# Gripping a ubiquitin-like domain and its proline-rich tail

How does a binder hold a surface that is part greasy sheet, part charged rim and part proline-rich tail? Hydrophobic side chains need a close fit, lysines need room for their charge, and prolines have no backbone NH to donate to a hydrogen bond. That is the problem posed by this ubiquitin-like domain-containing protein from birds (Neognathae).

The target: MAVTVTLKTLQQQTFKIRMEPHETVRVLKEKIEAAKGPEAFPVSGQKLIYAGKILSDDVPIREYRIDERNFVVVMVTKVPPPPPWTL

The starting nanobody: QVQLVESGGGLVQAGDSLRLACAASGINIEVYDMGWFRQAPGKEREYIARIDFLGDRPYYADSVKGRYTISRDNAKNTAYLQMNSLKPEDTANYYCAAQDILKYYFEGKLEFYWGQGTQVTVSS

Computed backbone of the complex, before any changes:
């Protein structure tokens, strides 16, 4: 039974990736790289966030019980930090 | 409800070390930027250190660079501040802070959760 994952980028773009339930988060990252390009979304730089958790590479996607109507946020480690904390 | 509870403060001598801890509940710190501020008597609250969640990259204010180390242990939901070579001018109330970085990126809001503070006093 395929799982559709809805991704959201920092630029607020959304897109969908179909997964088999046994496929791991690493496979999802590979599909994201293929869809968005290795320059912007290299697998090694991706962090995927769902329901307040960072998704782990070797975990099958079904373990997170992702609802298609909810976003998985995709971020990359190359994003500059926000400005220094000042009051 | 979010709580940040600092511990590890106390009275020490100049040159000593202390390790502060910030135990969090109500949030998962692995998706937050964590950091520390301090406020000396009669002064404004001063930013001293931050560790981002995206790359676990530490950032330091010049006043503490080289002497302080920020870290986190996501499994314990706790952030730490190791303070070495302490000076009397480091005497302050130390506050843990957490920022929801997704709220910053998606909503443009720089809002903090704050702890109640832990006092560090360095005598000469």
């Amino acid at each position: 039974m395929a799982v559709t994952v809805t991704l959201k980028t920092l630029q607020q773009q959304t897109f969908k990736i179909r997964m088999e339930p046994h496929e791991t988060v690493r496979v999802l990252k590979e599909k994201i790289e293929a869809a968005k390009g290795p320059e912007a979304f290299p697998v090694s730089g991706q962090k995927l966030i769902y329901a307040g958790k960072i998704l782990s590479d070797d975990v099958p996607i079904r373990e997170y019980r992702i609802d298609e109507r909810n976003f998985v946020v995709v971020m990359v480690t190359k994003v500059p930090p926000p400005p220094p904390w000042t009051l | 409800q979010v709580q940040l509870v600092e511990s590890g403060g106390g009275l020490v001598q100049a040159g000593d070390s202390l390790r502060l801890a910030c135990a969090a509940s109500g949030i998962n710190i692995e998706v937050y930027d964590m950091g520390w501020f301090r406020q000396a008597p009669g002064k404004e609250r001063e930013y001293i250190a931050r560790i981002d969640f995206l790359g676990d990259r530490p950032y330091y204010a010049d006043s503490v660079k080289g002497r302080y180390t920020i870290s986190r242990d996501n499994a314990k939901n706790t952030a730490y501040l190791q303070m070495n070579s302490l000076k009397p001018e480091d005497t302050a109330n130390y506050y843990c802070a957490a920022q929801d970085i997704l709220k910053y990126y998606f909503e443009g809001k720089l809002e903090f959760y704050w702890g109640q503070g832990t006092q560090v006093t360095v005598s000469s």

Numbering runs sequentially along each chain, without an antibody scheme. All structures and binding changes here are a model's predictions, not observations.

At the start, the nanobody's CDR1 loop meets target Gly52 and Ile54, CDR2 and CDR3 share target Met75, and framework residues help hold target Trp85 and Leu87 in the tail. Every swap is in the nanobody, and each mutant is compared with the incumbent, the best design so far.

## R50T/A97E/F106G

What do two smaller side chains and a new acid do? Predicted affinity decreases sharply, and the model cannot place the mutant reliably. In the starting design, Arg50 and Ala97 touch target Trp85, while Phe106 covers target Leu10 and its neighbors. Losing that ring or putting charge beside the tryptophan could each be costly.

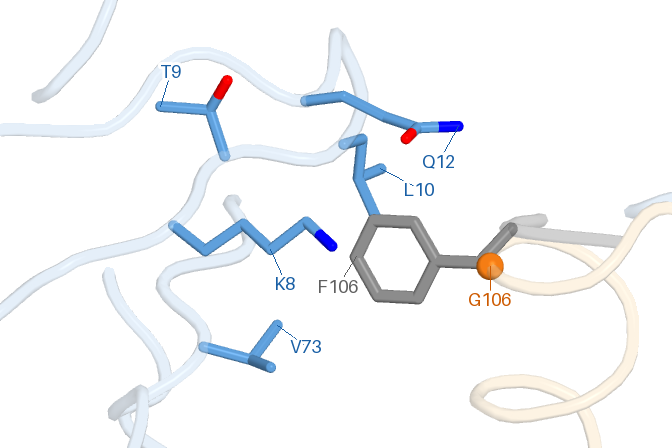
F106G laid onto the earlier pose near target Lys8, Leu10 and Val73, with the old side chain gray, the new residue orange and the target blue. In every panel, a dashed line is a polar contact in that particular model; the discussion ignores those that don't recur across predictions.

## G55R/F106W

How does added bulk in CDR2 and CDR3 fare? The mutant ranks far higher and becomes the incumbent. Gly55 has no steady partner, whereas Arg55 hydrogen-bonds to the backbone of target Thr77 and Val79. Trp106 covers much the same patch as phenylalanine and adds hydrogen bonds to the backbone of target Thr9 and Leu10. Both swaps supply donors for backbone carbonyls, so either could explain the gain.

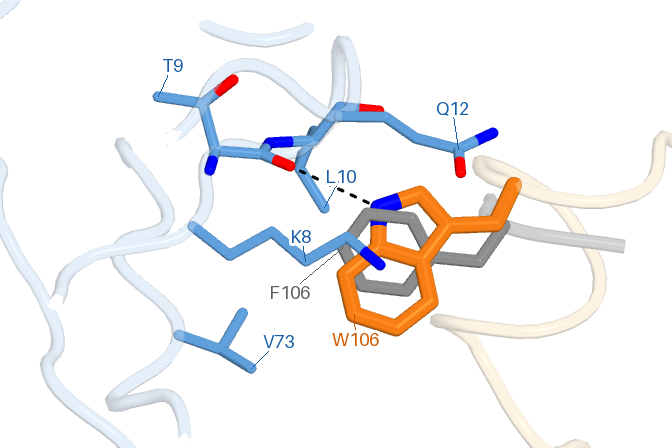
F106W beside target Lys8, Thr9, Leu10, Gln12 and Val73.

## F53M

What if a CDR2 ring becomes a flexible chain? Predicted affinity increases, and Met53 is carried forward. Phe53 touches target Ile49, Ile54 and Met75. Methionine keeps only Met75 of these, but its backbone hydrogen-bonds to target Lys47. The slimmer side chain may let the loop settle better.

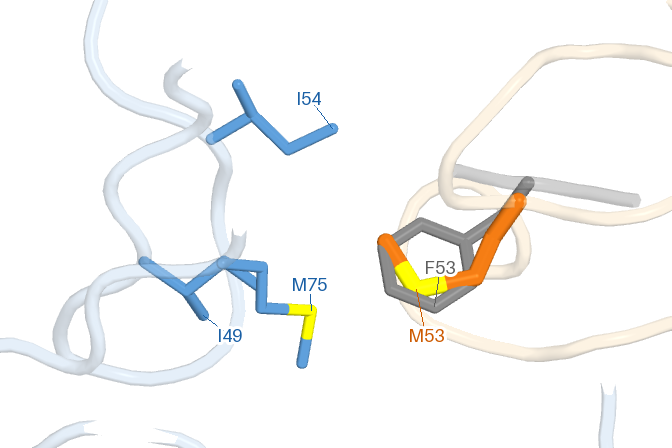
F53M with target Ile49, Ile54 and Met75.

## L54I

Does moving a branch point matter? The mutant scores about level with the incumbent, which stays. Leu54 contacts target Lys47, Met75, Val76 and Thr77, while isoleucine keeps Met75 and Thr77. Similar size and greasiness apparently suffice.

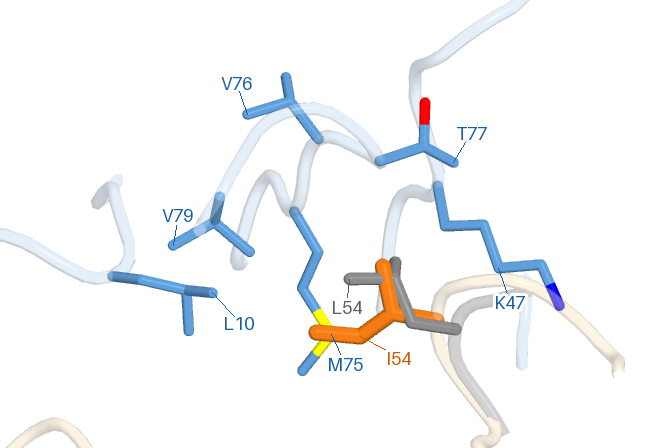
L54I with target Lys47, Met75, Val76 and Thr77.

## M53R/Y105Q

Can more polar side chains serve here? The predicted effect is strongly negative, with no dependable pose. In the incumbent, Met53 rests on target Met75, and Tyr105 spans target Leu10 and the tail prolines. Arginine and glutamine both seem poor matches for such nonpolar partners.

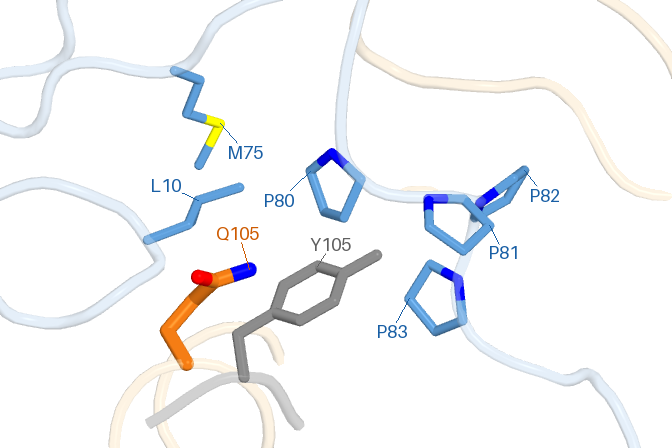
Y105Q laid onto the earlier pose near target Leu10, Pro80, Pro81 and Pro83.

## I101V/Y105M

What about smaller hydrophobes in CDR3? This mutant is predicted to bind more weakly. Ile101 reaches target Met75 and Pro83, but valine only grazes Met75. Met105 keeps target Leu10 while losing tyrosine's proline contacts and its hydrogen bond to the Pro81 backbone. Together they probably loosen the hold on the tail.

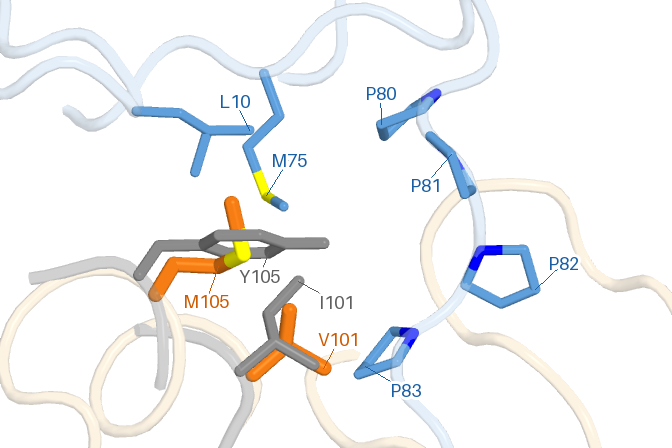
Y105M and I101V with target Leu10, Met75 and Pro80 to Pro83.

## N28T/E30D/Q99R

How do two CDR1 swaps combine with a CDR3 arginine? The mutant scores above the incumbent and replaces it. Thr28 and Asp30 preserve hydrogen bonds to the backbone of target Gly52 and Ile54, and both now touch target Lys53, Asp30 through a salt bridge. Arg99 stays against target Trp85 without glutamine's hydrogen bond. The unchanged Asp56 also pairs with target Lys47. Charge pairing is a plausible source of the gain, though no swap is isolated.

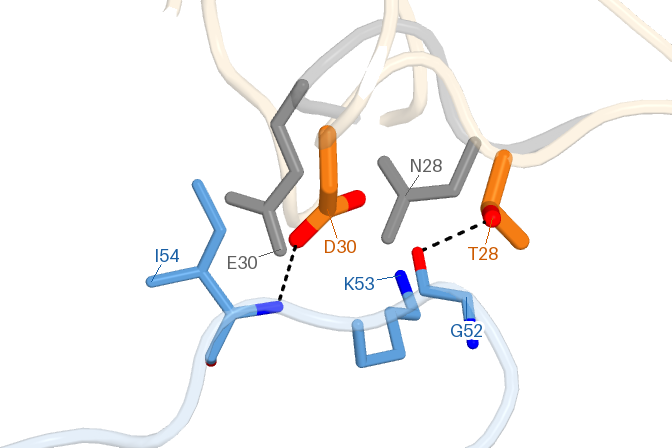
E30D and N28T with target Gly52, Lys53 and Ile54.

## R50P/D56G/Y104N

What happens when proline, glycine and asparagine arrive together? The mutant ranks far lower, and its position is uncertain. The swaps remove Arg50 from target Trp85, Asp56 from target Lys47, and the Tyr104 ring from target Pro82 and Pro83. Proline and glycine may also disturb the shape of CDR2.

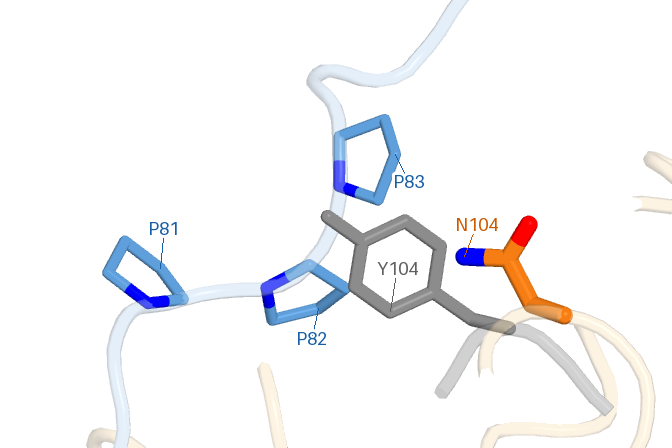
Y104N with target Pro81, Pro82 and Pro83.

## R55L/W106L

Can leucine stand in at both positions? Predicted affinity decreases steeply. Leu55 retains only target Thr77, and Leu106 only target Leu10. The hydrogen bonds that arginine and tryptophan make to the target backbone vanish, as expected for a side chain with no donor.

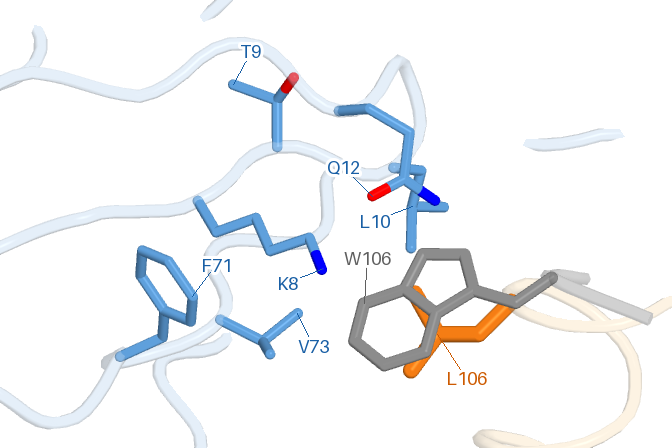
W106L with target Lys8, Thr9, Leu10, Gln12 and Val73.

## L54F/D56Y/Y105D

What if CDR2 gains rings while CDR3 gives one up? The mutant scores far below the incumbent, and the model settles on no clear arrangement. Phe54 may crowd leucine's site, Tyr56 cannot form the salt bridge to target Lys47, and Asp105 puts charge where tyrosine meets target Leu10, Met75 and Val79. Any of these could contribute.

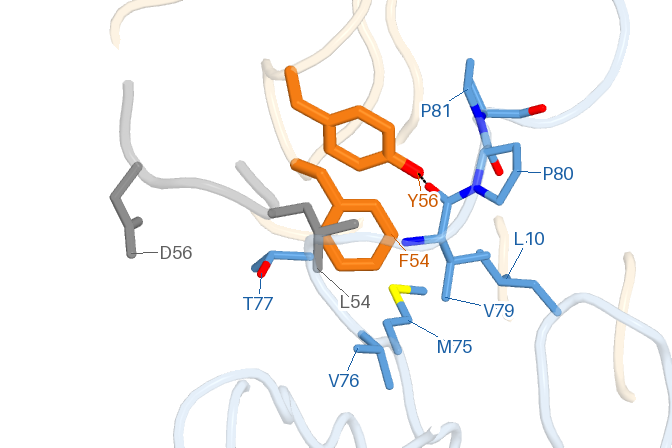
L54F and D56Y near target Met75, Val76, Thr77 and Val79.

## V31W

How does a large ring fare in CDR1? It is predicted to bind much more weakly. Trp31 keeps valine's contact with target Ile49 and adds Gly52, while Thr28 loses touch with target Lys53. Crowding is possible, but these modest changes do not explain so large a drop.

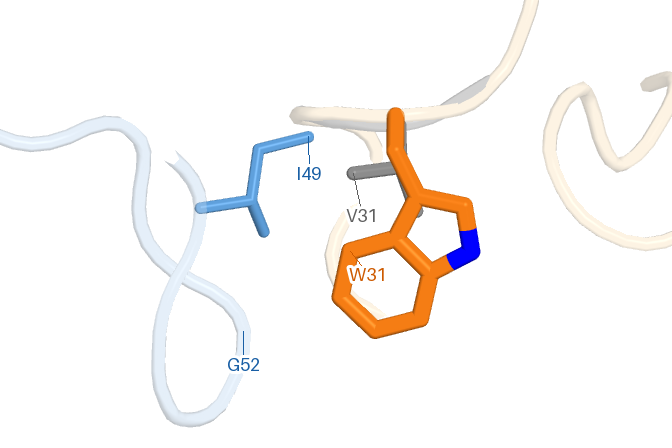
V31W with target Ile49 and Gly52.

## R99H

Can histidine take over from arginine? The mutant ranks lower. Both side chains lie against target Trp85, and the contact changes appear in CDR1. There Val31 gains contacts, but Thr28 loses its hydrogen bond to target Gly52 and its contact with Lys53. The nanobody may sit slightly differently.

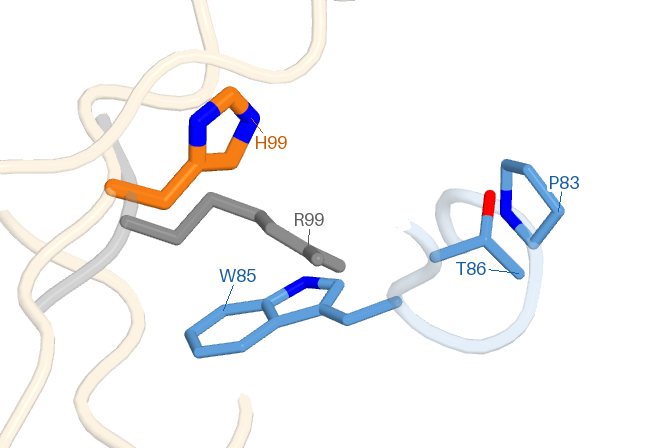
R99H with target Pro83, Trp85 and Thr86.

## R50Q/L54Y

What do glutamine and tyrosine bring to CDR2? The predicted effect is large and negative. Gln50 still touches target Trp85, and Tyr54 adds hydrogen bonds to the backbone of target Val76, Thr77 and Lys78. However, Met53 loses its bond to target Lys47, and Arg55 its bond to target Val79. The ring may gain its contacts at its neighbors' expense, though Gln50 could also matter.

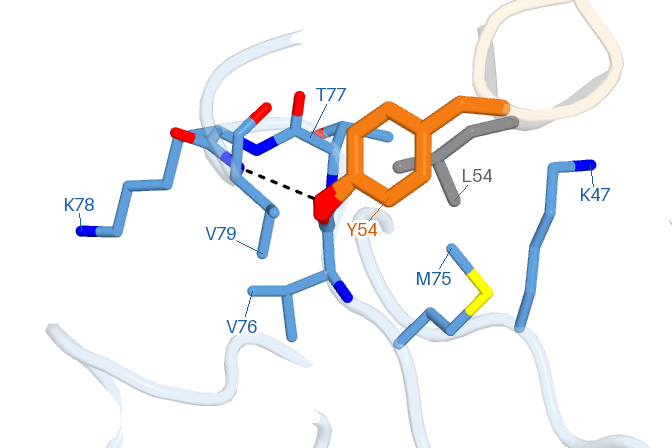
L54Y with target Lys47 and Met75 to Val79.

## T28S/M53F/W106F

What if serine accompanies a return to two phenylalanines? The mutant ranks far lower. Ser28 keeps threonine's contacts and adds a hydrogen bond to target Lys53. Phe53 regains target Ile49 but loses the bond to Lys47, and Phe106 covers its patch without tryptophan's hydrogen bonds. Asp56's salt bridge also goes. Lost polar anchoring is a likely explanation.

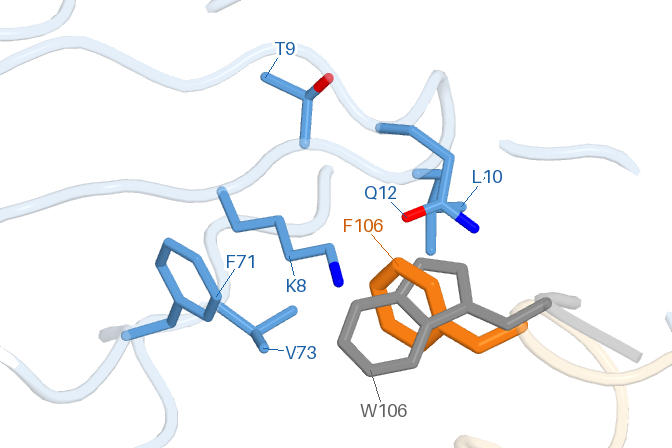
W106F with target Lys8, Thr9, Leu10, Gln12 and Val73.

## L54K

Can lysine do leucine's job? Predicted affinity decreases greatly, leaving no trustworthy pose. Leu54 sits against target Met75 and Val76, beside Lys47. A positive charge there would probably be both partly buried and repelled.

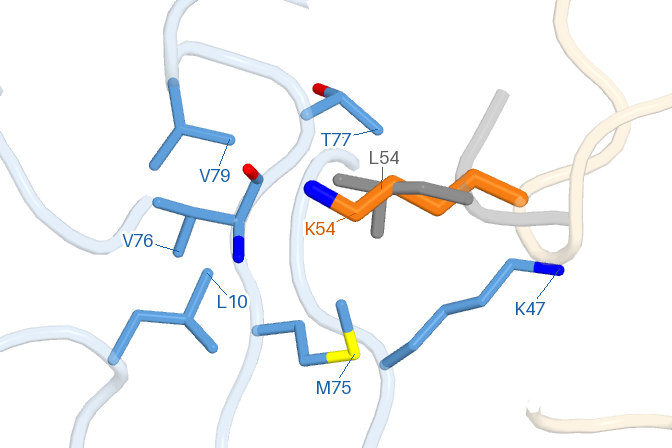
L54K laid onto the earlier pose near target Lys47, Met75, Val76 and Thr77.

## T28L/L54M

How do leucine and methionine fare together? The mutant scores below the incumbent. Leu28, lacking a hydroxyl, touches target Gly52 but loses the hydrogen bond and the Lys53 contact. Met54 keeps all of leucine's partners, although neighboring Met53 loses target Lys47 and Met75. Either swap could be responsible.

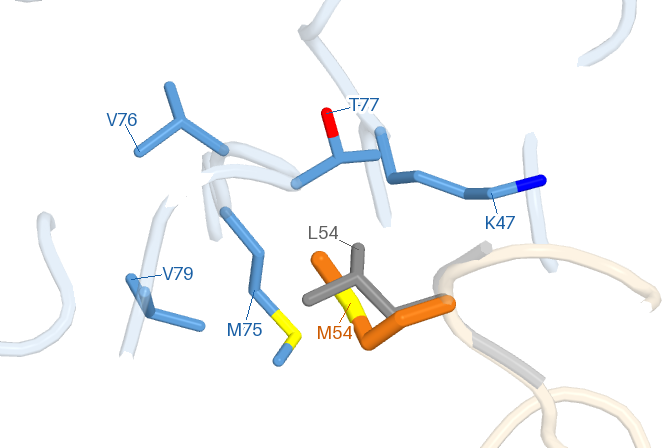
L54M with target Lys47, Met75, Val76 and Thr77.

## The resulting design

The best design overall carries N28T/E30D/F53M/G55R/Q99R/F106W. It ranks far higher than the start, and its interface is modelled with confidence.

Its sequence: QVQLVESGGGLVQAGDSLRLACAASGITIDVYDMGWFRQAPGKEREYIARIDMLRDRPYYADSVKGRYTISRDNAKNTAYLQMNSLKPEDTANYYCAARDILKYYWEGKLEFYWGQGTQVTVSS

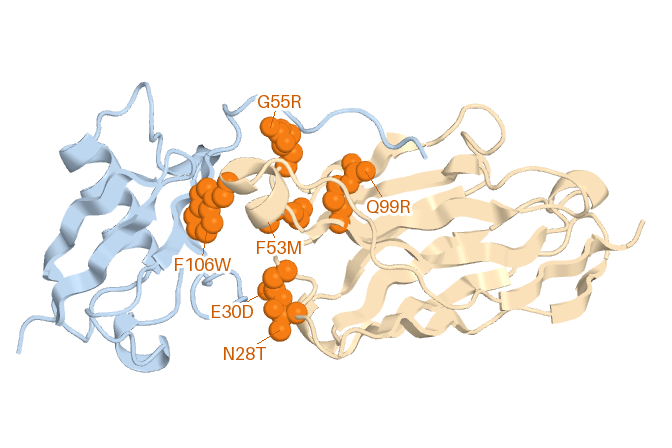
The final complex, with the target pale blue, the nanobody pale orange and the side chains that differ from the start as orange spheres.

## What this target wants

The predictions favor moderately sized hydrophobes around target Met75: methionine over phenylalanine at nanobody position 53, and leucine or isoleucine at 54. They also favor designs that offer donors to the target backbone, with Arg55 at target Thr77 and Val79, and Trp106 at target Thr9 and Leu10. At the rim, the preferred design pairs Asp30 and Asp56 with target Lys53 and Lys47, and keeps a small polar Thr28 beside target Gly52.

Along the tail, nanobody Tyr104 and Tyr105 meet the prolines, while Arg50, Arg99, Ala97 and aromatic residues surround target Trp85. Many of these preferences rest on combined swaps. The clearest things to avoid, each tested alone in the model, are tryptophan at nanobody position 31, lysine at 54 and, less severely, histidine at 99.